The surface this binder covers, on an anti-sigma factor antagonist from Actinomycetota, combines loops carrying acidic and aromatic side chains with helices that offer an arginine, a serine and several nonpolar residues. The binder is a helical miniprotein of 94 residues.

Target sequence: MTPRARRMGPSRTAARRWSHRARPSDDVGGEMLEIQVEQSDDYTVCRPVGELDAYTVNQFRETLASFAGVPRLVIDLSLVPFMDSAGLGALIGGIRRARENDGEVAVACNRPTLTRLLHTTGFDRIVEVTETLDGAIDAVQAAGSPRD

Starting binder: PSRREYVEFAIEFLRANAEVGNPDLEADFRRFERKRPRFFRDERFFRAVSEIVREFIRVVSEKSEGLSREERLRIYLRERPKVVRKLERLAERQ

Backbone model:
């Protein structure tokens, strides 16, 4: 049996086609939150860009709700420089909703201060947190393998 | 941004903190005030909203002093609808 090696394959990040769920020209009272999304047959990646707080979190929450039924959800926090309790609440809510629909969820986070926040609040005990996006993708794919 | 829209952001601030048992509600609110939308210029309305939210923060802090985390959360959830109604009425008086 020949293992299927990835041909030096481009980085998943470098090869990805992101779409945006943000409203860049919203002039009514909110800071913009760009949300980059990758959907494939196997997994969905939601990557917010910017701070997660009361001014931005509704858009993030709505985007996560739109993915509540997907089988494998990755939330990539690598472009979130700061998150307060509003952002953390939206994360917890999105994870809970995905699991209520039998979805697998993982979080990618490479920022030390944010990783510490997730650890001290116990968030990393309710969901797998990985340092890289590829690690989180691998985590949701391994957990959801049909034959186990 | 309209007065209604600013009130909705303040209500979202209050809603989200129930999920995580905010360890520093005052610090989070100071950050919220600093980040108000760049075009919002109604200083009197801004201060009225802030006073209502700070009264809520003070009331919850005082009533929950010395109590367990679960009891503090219960007080928070009991007081929040009252503050939300005050904010909504403030937005409608225009």
């Amino acid at each position: 049996m020949t293992p299927r090696a990835r041909r030096m394959g481009p980085s998943r990040t470098a090869a990805r086609r992101w779409s945006h769920r943000a409203r860049p020209s919203d002039d009514v009272g909110g800071e913009m939150l760009e949300i980059q999304v990758e959907q494939s047959d196997d997994y969905t990646v939601c990557r917010p860009v910017g701070e997660l707080d009361a001014y931005t979190v509704n858009q993030f929450r709505e985007t996560l709700a739109s993915f509540a039924g997907v089988p494998r959800l990755v939330i990539d926090l690598s472009l979130v420089p700061f998150m307060d309790s509003a952002g953390l609440g939206a994360l917890i809510g999105g994870i809970r909703r995905a699991r209520e629909n039998d979805g697998e969820v993982a979080v990618a986070c490479n920022r030390p201060t944010l990783t510490r926040l997730l650890h001290t609040t116990g968030f990393d005990r309710i969901v797998e947190v990985t340092e890289t996006l590829d690690g989180a993708i691998d985590a949701v794919q391994a957990a959801g393998s049909p034959r186990d | 941004p309209s007065r209604r829209e600013y009130v909705e952001f303040a209500i979202e601030f209050l809603r989200a903190n129930a999920e995580v048992g905010n360890p520093d509600l005052e610090a989070d609110f100071r950050r919220f005030e600093r980040k108000r939308p760049r075009f919002f210029r109604d200083e009197r309305f801004f201060r009225a909203v802030s006073e209502i939210v700070r009264e809520f923060i003070r009331v919850v802090s005082e009533k929950s002093e010395g109590l367990s985390r679960e009891e503090r959360l219960r007080i928070y959830l009991r007081e929040r609808p009252k503050v939300v109604r005050k904010l909504e009425r403030l937005a409608e008086r225009q």

All structures here are modelled, so every effect on binding is a prediction, not a measurement. Mutations are always in the binder, and target residues are marked as such. Each mutant is built on and compared with the reference, the best design so far.

Problem: Binder K35 forms salt bridges with target E51 and D53 and rests on target Y55, while E5 has no steady contact. What do E5M and K35L do?

Solution: Computed binding goes down sharply, and the model finds no reliable placement. Leucine cannot pair with the acids, a plausible cause, though E5M may contribute.

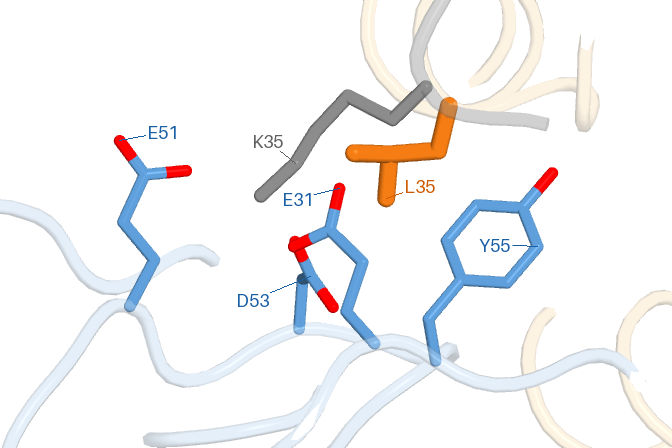
K35L, overlaid on the reference pose near target E31, E51, D53 and Y55, with the old side chain gray, the new orange and target residues blue. Dashes in these pictures mark polar contacts in a single prediction; the text follows the consensus of the predictions, so the two can differ.

Problem: Binder F9 lies against target Y55, as does the salt-bridging K35. How does a mutant with F9N and K35R fare?

Solution: It is a far poorer predicted binder, with no settled pose. Arginine keeps the charge, so suspicion falls on the lost F9 ring, although the mutations are not separated.

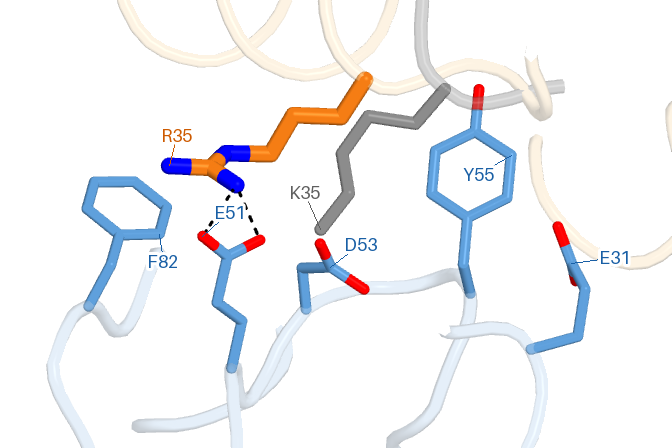
K35R beside target E31, E51, D53, Y55 and F82.

Problem: Binder F9 touches target Y55, E12 touches target A54 and V57 and pairs with target R61, and F32 covers target A54 and Y55. What follows from F9P, E12K and F32W?

Solution: The trio is predicted to be very damaging, leaving the pose uncertain. Proline in a helix, a charge reversal beside arginine and a bulkier ring could each be responsible.

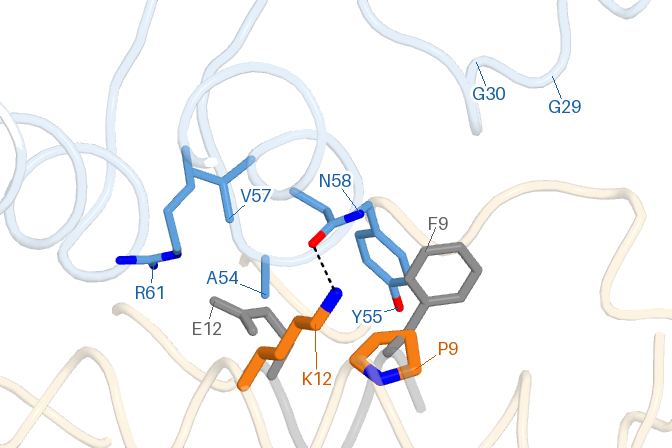
E12K and F9P near target A54, Y55, V57, N58 and R61.

Problem: Binder Y6 leans on target Y55, which E33 only grazes, and D28 hydrogen-bonds to target S85 near the like-charged target D84. What about Y6R, D28E and E33R?

Solution: By the model, this mutant is much less likely to bind, and it has no clear pose. It may miss the aromatic ring or aspartate's shorter reach.

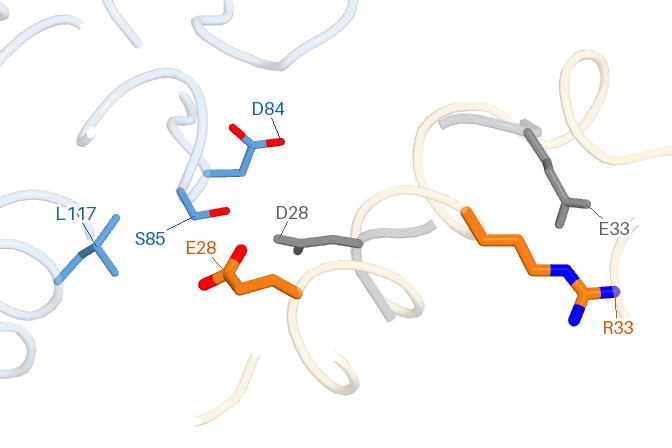
D28E and E33R with target D84, S85 and L117.

Problem: Binder Y6 and F32 both contact target Y55, with F32 adding a backbone hydrogen bond. What happens with Y6F and F32E?

Solution: Computed binding falls steeply, and no dependable complex emerges. Y6F keeps its ring, so the likelier culprit is an acid replacing a nonpolar contact beside acidic loops.

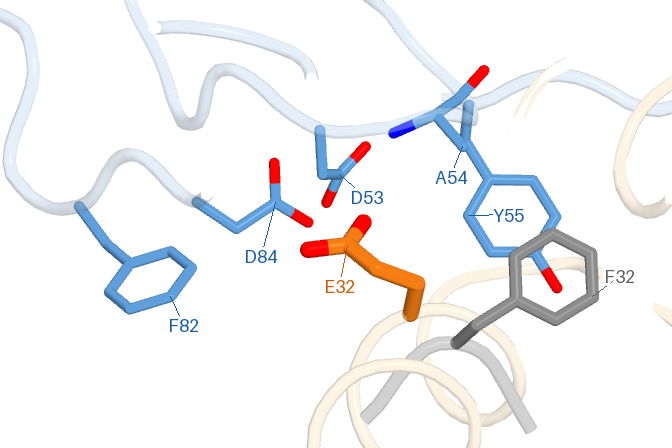
F32E, overlaid on the reference pose near target D53, A54, Y55, F82 and D84.

Problem: Y6Q and F32I change those same two neighbours of target Y55. How does this pair do?

Solution: It too is predicted to be severely damaging, with no trustworthy pose. Isoleucine is nonpolar, but the tyrosine may need a broad ring at one or both positions.

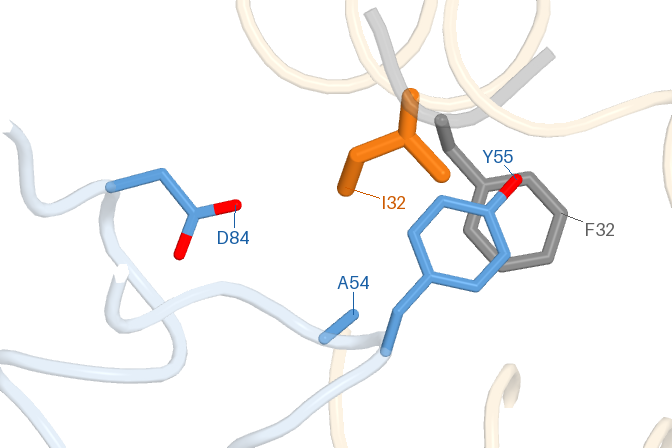
F32I near target A54, Y55 and D84.

Problem: Binder A16 sits against target A86, and K35 bridges target E51 and D53. What do A16G and K35R bring?

Solution: Computed binding goes up, and this mutant becomes the reference. G16 lightly brushes target S85, A86 and G89. R35 keeps lysine's partners and adds a salt bridge to target E31. Arginine's broad charged group may suit the acid cluster, and glycine may allow a closer approach, but neither is tested alone.

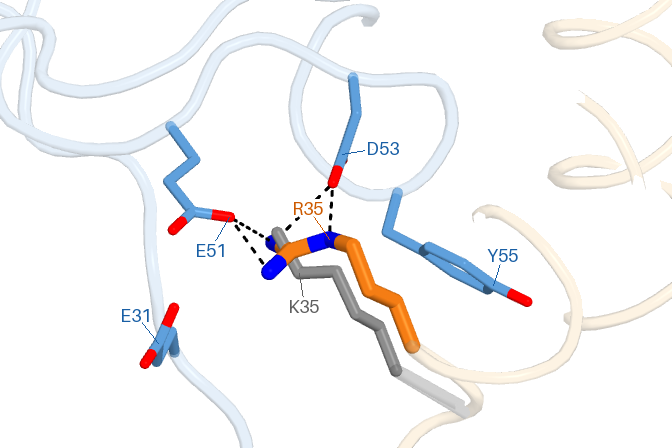
K35R among target E31, E51, D53 and Y55.

Problem: Binder E12 pairs with target R61 and touches target A54 and V57, while E19 lies over target G89. What is the effect of E12R and E19D?

Solution: The result is a poorer predicted binder. R12 contacts target A54 and N58, and D19 stays on target G89. The lost salt bridge is a reasonable explanation, though the shorter acid may also matter.

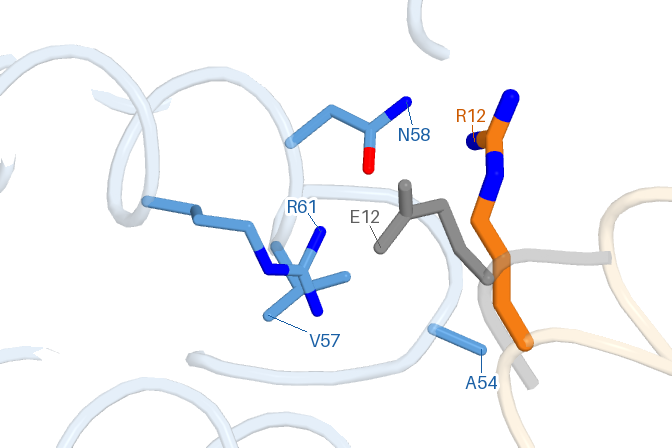
E12R beside target A54, V57, N58 and R61.

Problem: Binder N17 hydrogen-bonds to target S85, whereas binder A27 and R85 make no steady contact. What comes of N17I, A27K and R85E?

Solution: The set is predicted to be advantageous, and all three enter the reference. I17 only skims target S85 and the others still lack steady contacts, so the interface does not explain the gain.

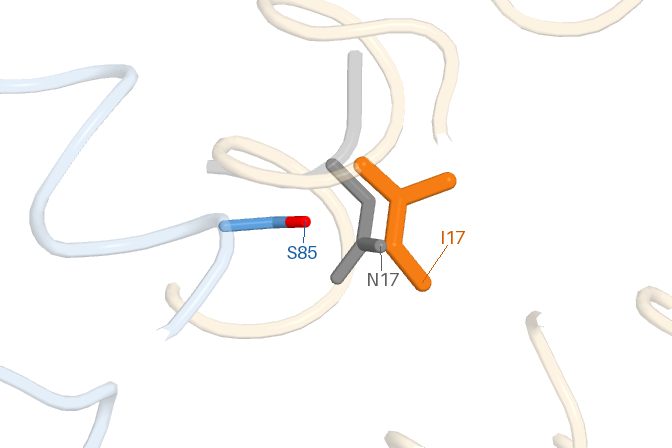
N17I next to target S85.

Problem: Binder E19 now pairs with target R61 as well as covering target G89, and R36 grazes target Y55. How do E19F and R36Q fare?

Solution: Computed binding goes down. The pose shifts, F19 just reaches target T121, and Q36 still grazes the tyrosine. Binder R15 loses its packing against target R61, and V20 against target L88. The E19 salt bridge may have helped hold the first helix in position.

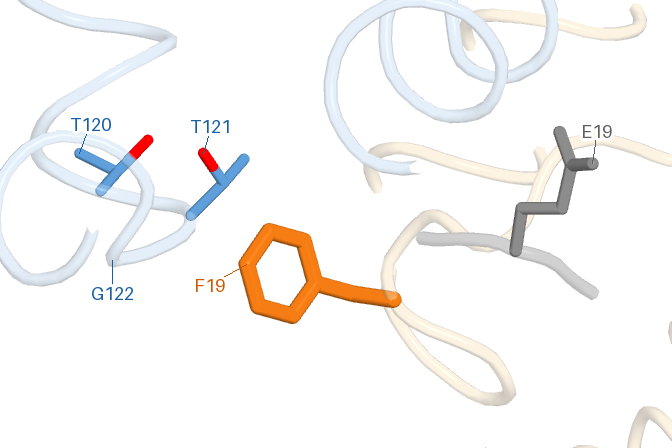
E19F near target T120, T121 and G122, with the reference binder overlaid on the mutant's pose.

Problem: Binder F13 makes slight contact with target A54, and E92 has no steady partner. What do F13L and E92R do?

Solution: They give a far better predicted binder, the new reference. L13 nestles against target A54, I17 settles onto target S85, and R35 renews its bridge to target E31. Leucine may fit where the ring was awkward, although an effect of E92R cannot be excluded.

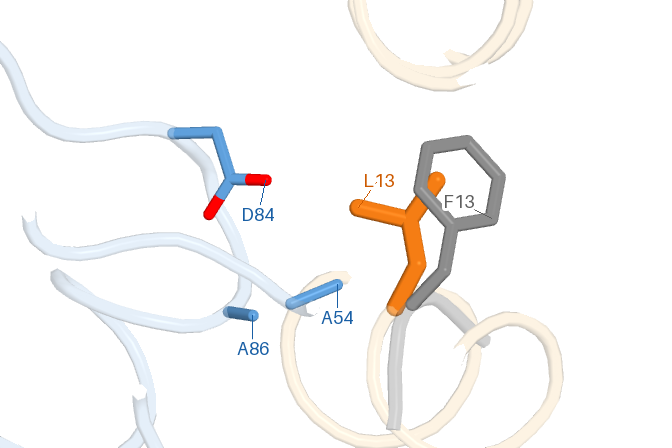
F13L near target A54, D84 and A86.

Problem: Binder L13 rests on target A54, and V20 on target S85 and L88. What happens with L13F and V20A?

Solution: Binding becomes much less likely, by the model. F13 again scarcely meets target A54, while A20 keeps valine's partners. This fits a preference for leucine at 13, though the smaller alanine may also cost something.

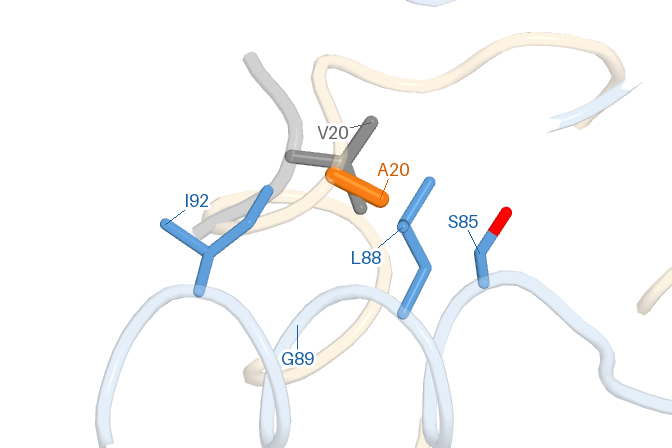
V20A beside target S85, L88, G89 and I92.

Problem: Binder F32 covers target A54 and Y55, and R36 brushes that tyrosine. What if F32L and R36Y move the aromatic ring along the helix?

Solution: The move is predicted to be highly damaging, and the pose is unresolved. A ring at 36 apparently cannot stand in for one at 32.

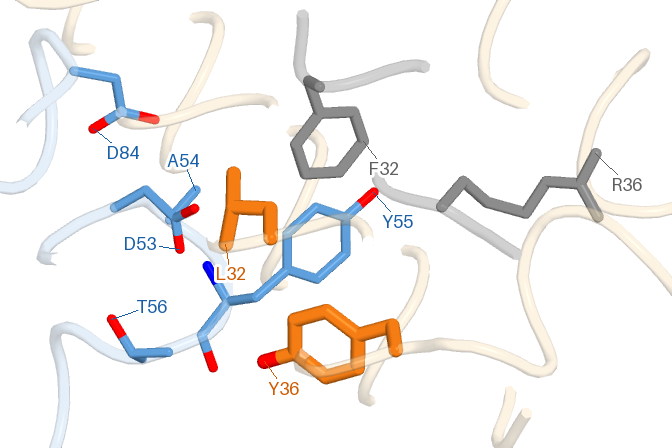
F32L and R36Y, overlaid on the reference pose near target D53, A54, Y55, T56 and D84.

Problem: Binder E19 pairs with target R61, R35 pairs with target E31 and E51, and F32 lies on target A54 and Y55. What about E19K, F32I and R35L?

Solution: Computed binding drops a long way, with no convincing placement. Salt bridges and aromatic packing are removed together, and any of these losses could matter.

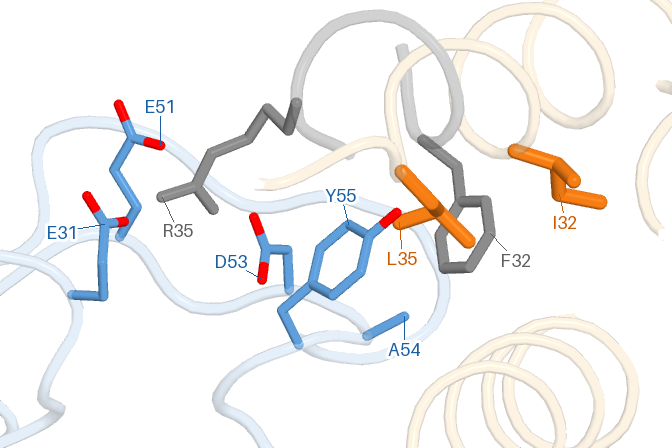
R35L and F32I, overlaid on the reference pose near target E31, E51, D53, A54 and Y55.

Problem: Binder I17 touches target S85, and E19 meets target R61 and G89. How does a mutant with I17P and E19R do?

Solution: It is a much poorer predicted binder that the model cannot place reliably. Proline probably disturbs the helix, and arginine may repel target R61.

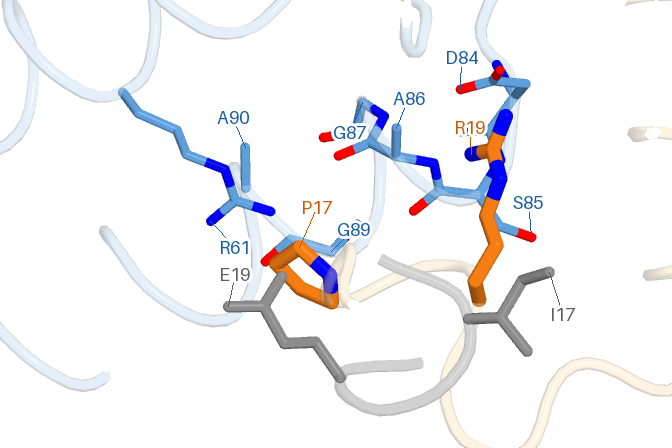
E19R and I17P near target R61, S85, A86 and G89.

Problem: Binder G16 lightly touches target R61, S85, A86 and G89, and V20 sits on target S85 and L88. What do the larger side chains of G16Q and V20W do?

Solution: Computed binding goes down greatly. Q16 contacts target S85, and W20 reaches target I92, R96, T121 and I126. E19 trades target R61 for target R96, and R15 also leaves target R61. The bulk seems to push the helix out of its seat, despite the new contacts.

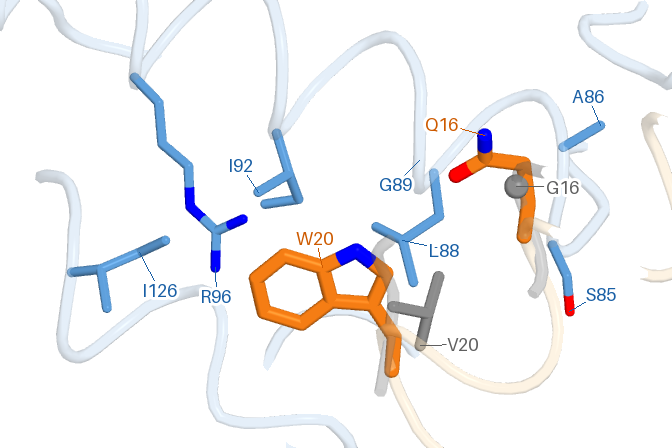
V20W and G16Q with target S85, L88, I92, R96 and I126.

The best design overall is the reference established by F13L and E92R, which also carries A16G, N17I, A27K, K35R and R85E. It is a far better predicted binder than the start, with a confidently modelled interface.

Final binder: PSRREYVEFAIELLRGIAEVGNPDLEKDFRRFERRRPRFFRDERFFRAVSEIVREFIRVVSEKSEGLSREERLRIYLRERPKVVEKLERLARRQ

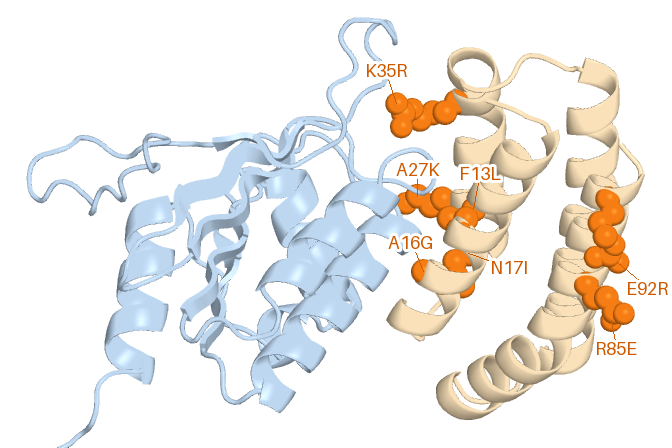
The final complex, with the target pale blue, the binder pale orange and side chains that differ from the start as orange spheres.

The predictions favor a binder that surrounds target Y55 with aromatic rings at 6, 9 and 32. Every mutant replacing F32 fares far worse, though each carries other mutations too. The acidic loops suit positive side chains, with binder R31 and R35 together pairing with target E31, E51 and D53. Target R61 suits glutamates at binder positions 12 and 19.

Elsewhere the model favors modest size: leucine at 13 against target A54, glycine at 16, isoleucine at 17 and valine at 20 around target S85, and aspartate at 28 to hydrogen-bond with that serine. Since the mutations come in groups, these preferences are inferences. They argue against proline in the first helix, positive charge at 12 or 19, loss of charge at 35, and bulky side chains at 16 and 20.